Substitutions in a nanobody against CbpM

The target is the chaperone modulator CbpM from Algihabitans: MLMTLAEVVTRIDAAGLTITQTQLVYFAEQQWVRARQEEGAWYFDEQDAARAQLICEMREDMAINDEAMPLVLRLLDQVYALRGVIGEMQQVLGQLPAEERAEIEEKLRAALDG

The starting nanobody, numbered sequentially along its chain, is: EVQLVESGGGLVQAGGSLRLSCAASGSTSESFSSRWYRQAPGKQRELVASITFDGKTKYVDSVKGRFTISRDNAENTLYLQMNSLKPEDTAVYYCWDRPLENLYNQYWGQGTQVTVSS

The two are predicted to dock like this:
């Protein structure tokens, strides 16, 4: 489901945070949010809206400034990408015979201790 | 599934105190940020207080000096100490949490009634 600028602003305002449509466009132009632009209008999916709300919280409640925001967001994206990789590895391991899986898990545990 | 459960609401006389608690079930994650909201009959829900993972707090002007938000990270429980209660504080109080393990998630409690009689 795609949302307009006004709909996202309304959602963030209802969460007790402050944002204008101009500020939300700024987030999209800085590529802090991966919104879609079509014929001069901006559209946001649920993940874009959640990310915009998080950015507002980081600015207002944690005083993360515009210079630091790209670094914080990039680090966050890297953490989530790594979690995705680990999740895929766990799924593959779950498909192995139990003996083979246990052997690999023991080797991983030993490596993390070293 | 994470569920937030408020407790500690009730009826209290003006000038009295209440302590609200909000416990998370189904999650062991520390909080990135937590908030209390309230909604009085016929009014929009409003932010009352917030606390971030590093302990910074904010309050709406009408409760400053009377309410204190705090969080026990070991027990994963959010608190709101409400002192010098006024009839204007009568509302359903909701807790809200953004977990550290997934910053794109947020969870709401079901609410607890606070009624302050004059």
């Amino acid at each position: 489901m795609l949302m307009t600028l006004a709909e996202v602003v309304t959602r963030i305002d209802a969460a007790g945070l402050t944002i204008t449509q101009t500020q939300l466009v700024y987030f999209a132009e800085q590529q802090w949010v991966r919104a879609r632009q079509e014929e001069g209008a901006w559209y946001f999916d649920e993940q874009d809206a959640a990310r915009a709300q998080l950015i507002c919280e980081m600015r207002e409640d944690m005083a993360i400034n515009d210079e630091a925001m790209p670094l914080v967001l990039r680090l966050l994206d890297q953490v989530y990408a790594l979690r995705g990789v680990i999740g895929e590895m766990q799924q593959v391991l779950g498909q192995l015979p139990a003996e083979e899986r246990a052997e690999i898990e023991e080797k991983l545990r030993a490596a993390l201790d070293g | 599934e994470v569920q937030l459960v408020e407790s500690g609401g009730g009826l209290v006389q003006a000038g009295g105190s209440l302590r609200l608690s909000c416990a998370a079930s189904g999650s062991t994650s520390e909080s990135f940020s937590s908030r209390w909201y309230r909604q009085a009959p016929g009014k929009q829900r409003e932010l009352v207080a917030s606390i971030t993972f590093d302990g910074k707090t904010k309050y709406v002007d009408s409760v400053k000096g009377r309410f204190t938000i705090s969080r026990d990270n070991a027990e994963n429980t959010l608190y709101l100490q409400m002192n010098s209660l006024k009839p204007e504080d009568t509302a359903v109080y909701y807790c809200w949490d953004r977990p550290l393990e997934n910053l794109y998630n947020q969870y709401w409690g079901q609410g607890t009634q606070v009624t302050v009689s004059s």

All structures and effects on binding described here are computed predictions, not measurements.

Problem: What does T52I/R98K, in the nanobody's CDR2 and CDR3, do to the starting design?

Solution: The pair is predicted to be helpful and becomes the parent sequence. I52 keeps the threonine's contact with target M62 but leaves target D61, while K98 keeps the salt bridge to target E57 but leaves target L54. Binder S33 loses its hydrogen bond to E57. Isoleucine plausibly suits a greasy methionine, though neither substitution is tested alone.

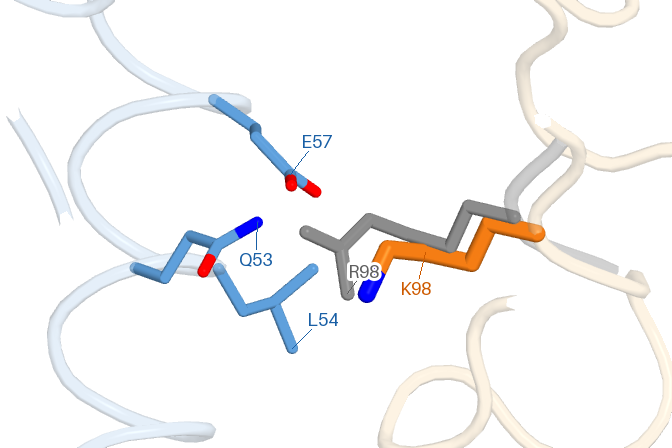
R98K beside target Q53, L54 and E57, with the old side chain gray, the new one orange and target residues blue. Each close-up shows one of several predicted models, with close polar atoms joined by dashes; the text follows the consensus of the predictions, so the two can differ.

Problem: How does Q106K, in CDR3, compare with the parent sequence?

Solution: It comes out far behind in the prediction. Q106 hydrogen-bonds to target Q53, and with lysine the nanobody cannot be placed reliably. An amide both donates and accepts hydrogen bonds, so a charged, donor-only replacement may fit poorly.

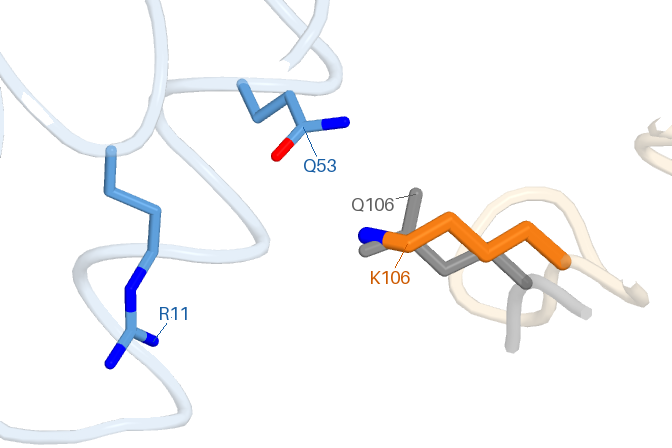
Q106K with target R11 and Q53.

Problem: What follows from R35W/F53L, in CDR1 and CDR2?

Solution: The modelled interface deteriorates sharply. In the parent, R35 hydrogen-bonds to the backbone of target A15 and pairs with target D61, while F53 rests against target M62. The design gives up a positive charge and a phenyl ring together, and its uncertain geometry cannot tell us which matters more.

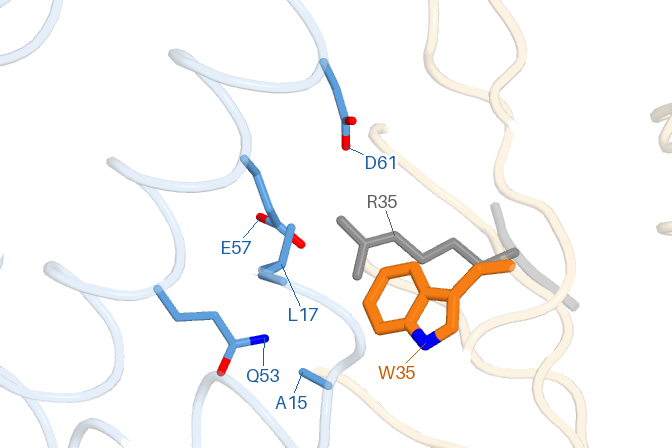
R35W with target A15, L17, Q53, E57 and D61.

Problem: What if R35G removes that CDR1 side chain altogether?

Solution: This is predicted to destabilize the complex greatly. Glycine makes no lasting contact, and the hydrogen bonds from binder K58 to the target's E60 backbone and from binder Q106 to target Q53 also disappear. K58 pairs with target D61, but apparently cannot stand in for the arginine.

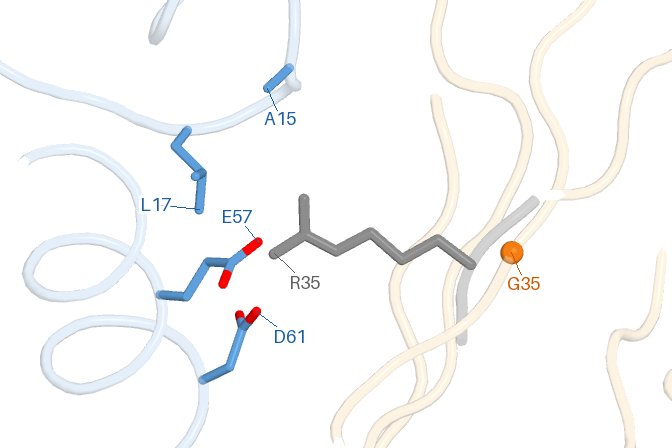
R35G with target A15, L17, E57 and D61.

Problem: How do the aromatic substitutions K58Y/L103F, in CDR2 and CDR3, fare?

Solution: They are predicted to be very harmful, leaving no trustworthy arrangement of the complex. In the parent, K58 hydrogen-bonds to the backbone of target E60, while L103 touches target L54 and bonds through its own backbone to target Y80. Lost charge near acidic residues or a poorly fitting ring could be responsible.

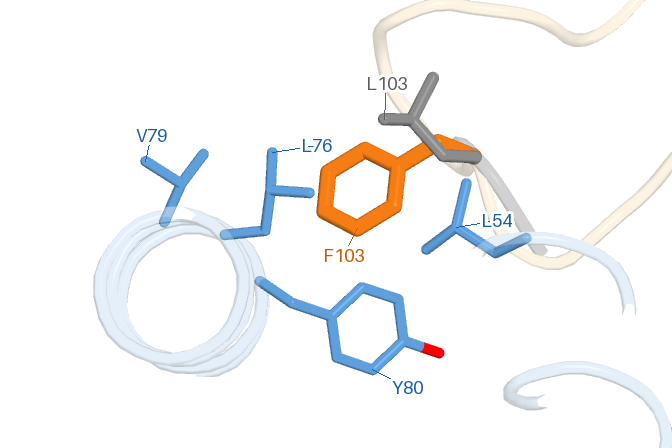
L103F with target L54, L76, V79 and Y80.

Problem: What about the polar pair R35Q/L103S, in CDR1 and CDR3?

Solution: The design falls far behind in the prediction, and its docking is uncertain. Glutamine cannot reproduce the salt bridge to target D61, and serine offers target L54 less nonpolar surface than leucine. Either loss could contribute.

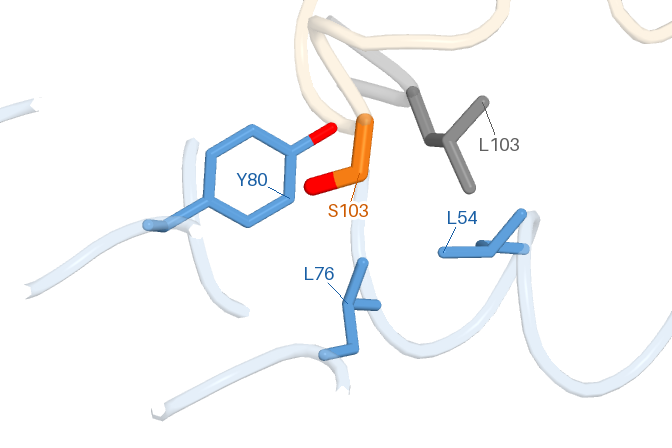
L103S, laid onto the earlier design's pose, with target L54, L76 and Y80.

Problem: What happens when I52F puts a ring into CDR2?

Solution: The modelled interface deteriorates. Isoleucine lies against target M62, whereas phenylalanine meets target D61 instead. Trading a hydrophobic partner for a carboxylate seems a poor exchange, even though binder K58 gains a salt bridge to D61.

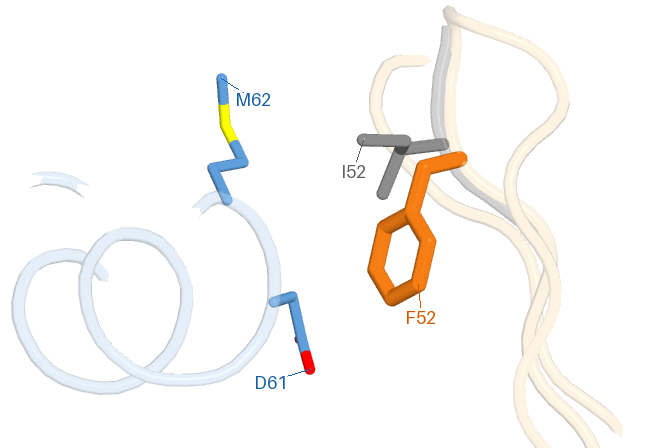
I52F with target D61 and M62.

Problem: How does the complex respond to F32W/K98E, in CDR1 and CDR3?

Solution: It is predicted to be strongly destabilized, with no dependable binding geometry. The parent's F32 contacts target M62, and K98 pairs with target E57. Glutamate would turn that attraction into repulsion, although the bulkier tryptophan may also contribute.

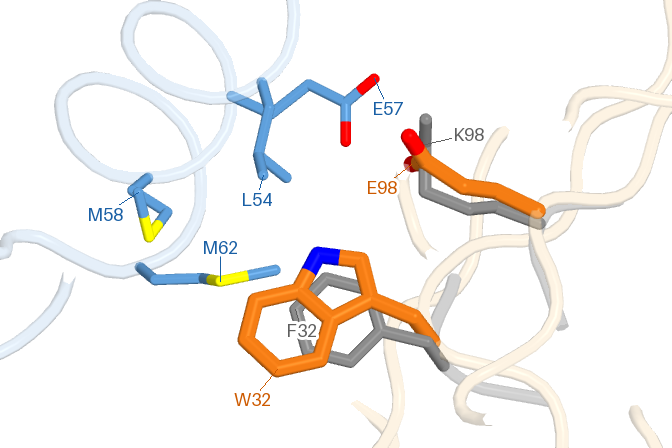
F32W/K98E with target L54, E57, M58 and M62.

Problem: What is the effect of Y104V, in CDR3?

Solution: It is predicted to be harmful. Tyrosine spreads across target A50, R51, L54, L76 and Y80 and hydrogen-bonds to R51, whereas valine only grazes A50. The small side chain probably leaves this helical surface underfilled, despite added contacts from binder F32 and I52.

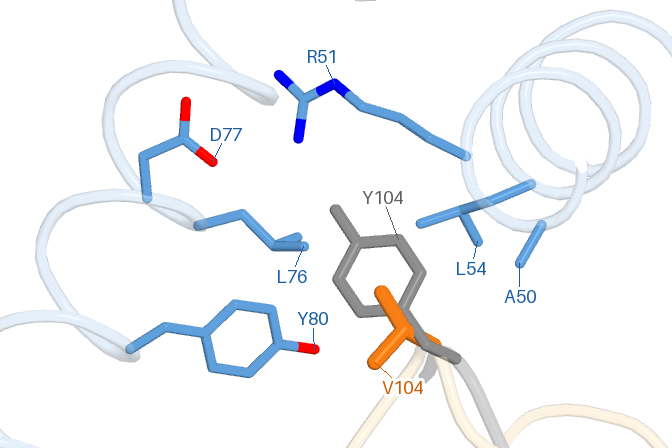
Y104V with target A50, R51, L54, L76, D77 and Y80.

Problem: Where does W96N, at the base of CDR3, leave the design?

Solution: It comes out behind in the prediction. Tryptophan only brushes target Q53 and E57, and asparagine has no persistent partner. However, the hydrogen bonds from binder R35 to target A15 and from binder Q106 to Q53 vanish too, suggesting that the ring helps position its neighbors.

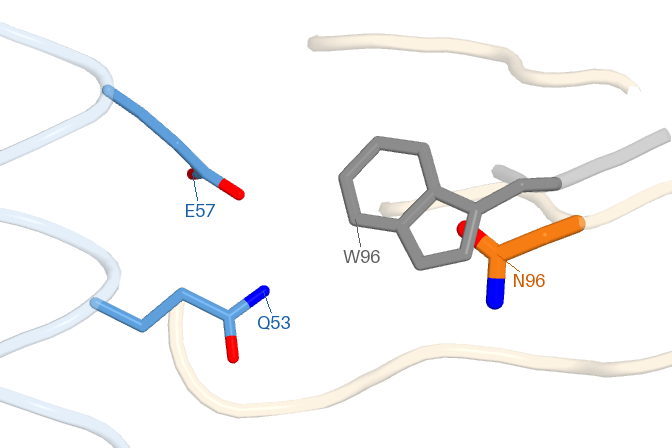
W96N with target Q53 and E57.

Problem: What does L103R, which adds a charge to CDR3, do?

Solution: The modelled interface improves, and this design becomes the parent sequence. Arginine keeps the contact with target L54, lies against target Y80 and forms a salt bridge to target D77. Its long stem and charged tip seem to suit this mixed surface, despite the nearby positive charge of target R51. The backbone hydrogen bond to Y80 now comes from binder L100 instead of position 103, and bonds from binder R35 to target A15 and binder E101 to target R83 are lost.

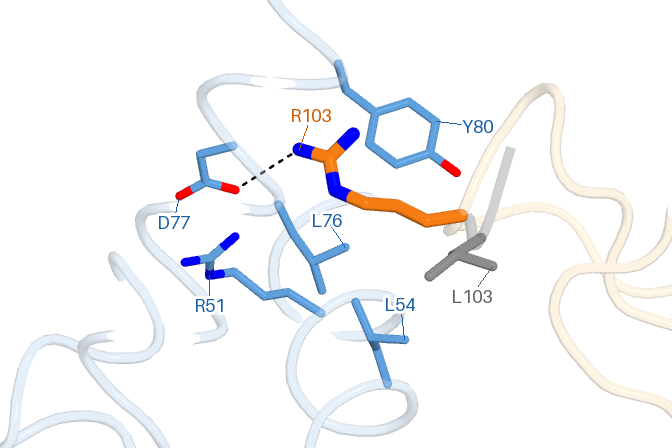
L103R with target R51, L54, L76, D77 and Y80.

Problem: How does R103M, long but uncharged, compare at the same position?

Solution: It is predicted to destabilize the complex. Methionine touches target L54 and L76 and restores the backbone bond from position 103 to target Y80, but cannot pair with target D77. Binder R35 even regains its bond to target A15. With leucine also trailing arginine, the salt bridge looks worth more than these gains.

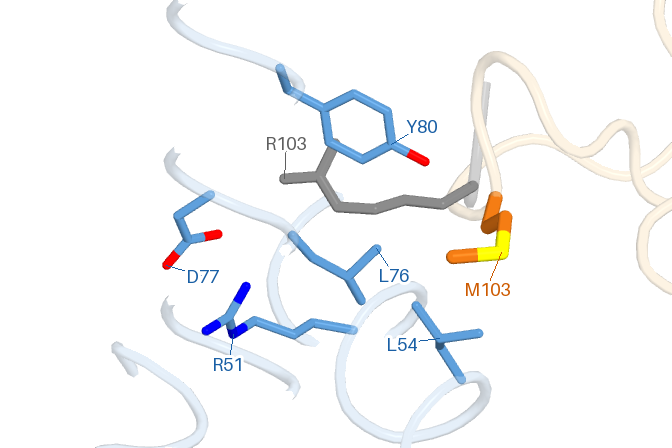
R103M with target R51, L54, L76, D77 and Y80.

Problem: What comes of K58Y/R103E, in CDR2 and CDR3?

Solution: The prediction puts it far behind and settles on no reliable complex. The parent's K58 meets target E60 and D61, while R103 pairs with target D77. Glutamate might complement target R51 but would probably repel D77. K58Y is again not tested alone, so its share is unknown.

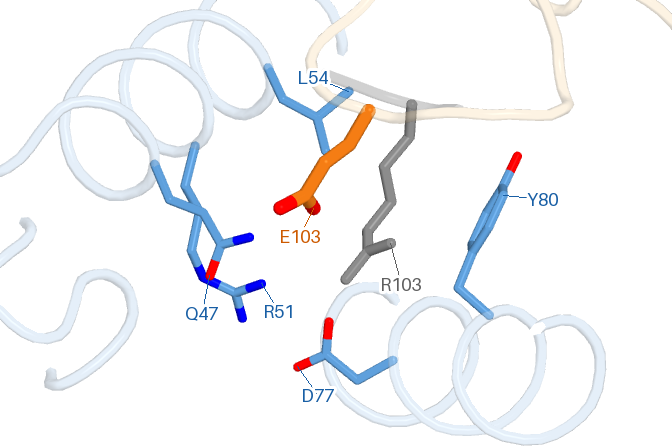
R103E, laid onto the earlier design's pose, with target Q47, R51, L54, D77 and Y80.

Problem: What does N105K, also in CDR3, change?

Solution: This design comes out ahead in the prediction and is carried forward as the parent sequence. Neither asparagine nor lysine has a lasting contact with the target, although binder R103 now also reaches target L76. A shift in the loop or a broad attraction to acidic residues is possible, but the contacts do not explain the gain.

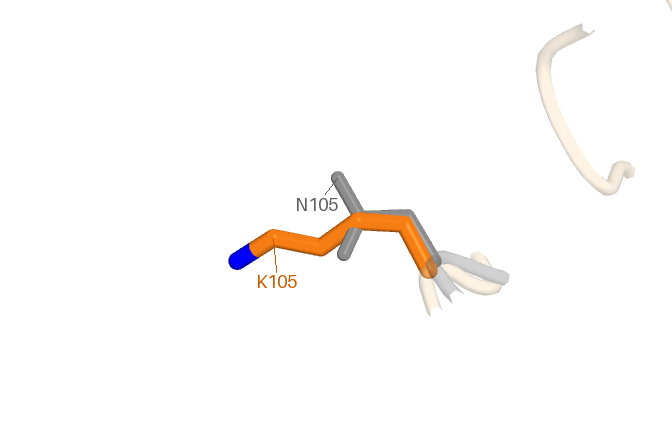
N105K, with no target residue close enough to be drawn.

Problem: How does R35F, in CDR1, fare against this parent?

Solution: It is predicted to be severely harmful, and the nanobody's placement becomes uncertain. R35 in this parent forms salt bridges with target E60 and D61, which a phenyl ring cannot do. Together with the glycine result, this suggests that the position needs charge and reach, which bulk alone cannot replace.

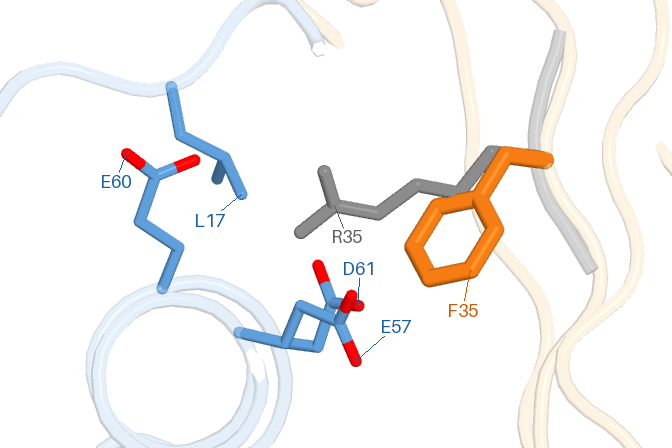
R35F, laid onto the earlier design's pose, with target L17, E57, E60 and D61.

Problem: What happens with the smaller side chains of I52V/R103S, in CDR2 and CDR3?

Solution: The modelled interface deteriorates greatly. Valine still contacts target M62 and adds target D61. Serine touches target L54 and hydrogen-bonds to target Y80, but gives up target L76 and the salt bridge to target D77. Binder R35 also trades target E60 for E57, and binder S50 loses its bond to D61. Losing R103 is a plausible cause, but valine's effect cannot be separated.

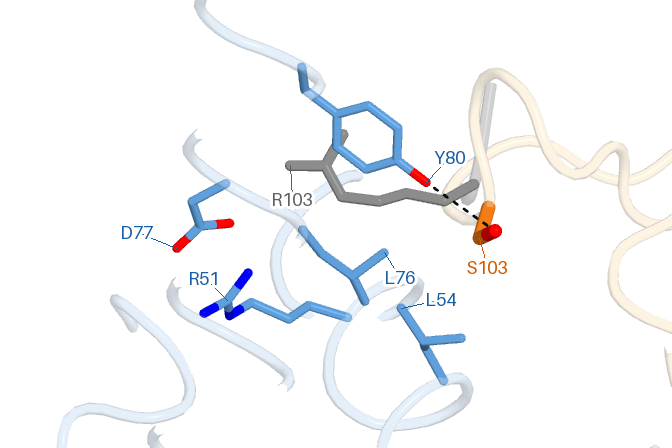
R103S with target R51, L54, L76, D77 and Y80.

The best design overall carries T52I/R98K/L103R/N105K. It comes out far ahead of the start in the prediction, with an interface modelled at moderate confidence.

Its sequence is: EVQLVESGGGLVQAGGSLRLSCAASGSTSESFSSRWYRQAPGKQRELVASIIFDGKTKYVDSVKGRFTISRDNAENTLYLQMNSLKPEDTAVYYCWDKPLENRYKQYWGQGTQVTVSS

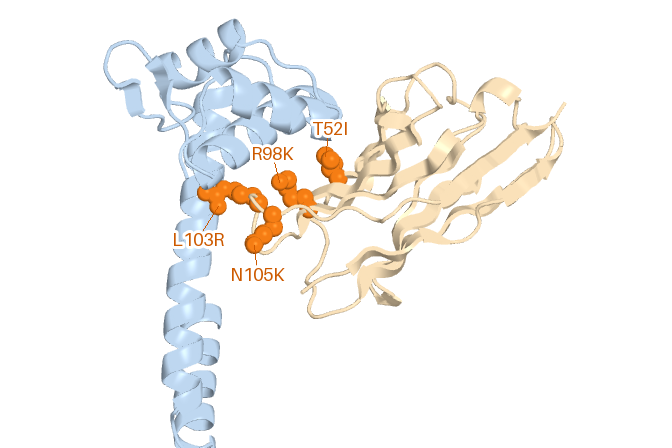
The whole final complex, with the target pale blue, the binder pale orange and side chains that differ from the start as orange spheres.

What, then, does CbpM want from a binder? The predictions favor long, positive side chains facing its acidic residues: binder R35 at target E60 and D61, K98 at E57, and R103 at D77, with binder K58 also beside E60 and D61. They favor hydrophobic cover for target M62, supplied by binder F32, I52 and F53, and a large aromatic at binder 104 against target A50, R51 and L54. Binder Q106 supplies an amide for target Q53, W96 appears to support the arrangement, and K105 is favored for unclear reasons.

The predictions argue against replacing the binder's R35 or R103 with neutral residues, shrinking W96 or Y104, and putting phenylalanine at 52 or lysine at 106. Acidic residues at binder 98 and 103 also look unfavorable, though that evidence comes only from paired substitutions.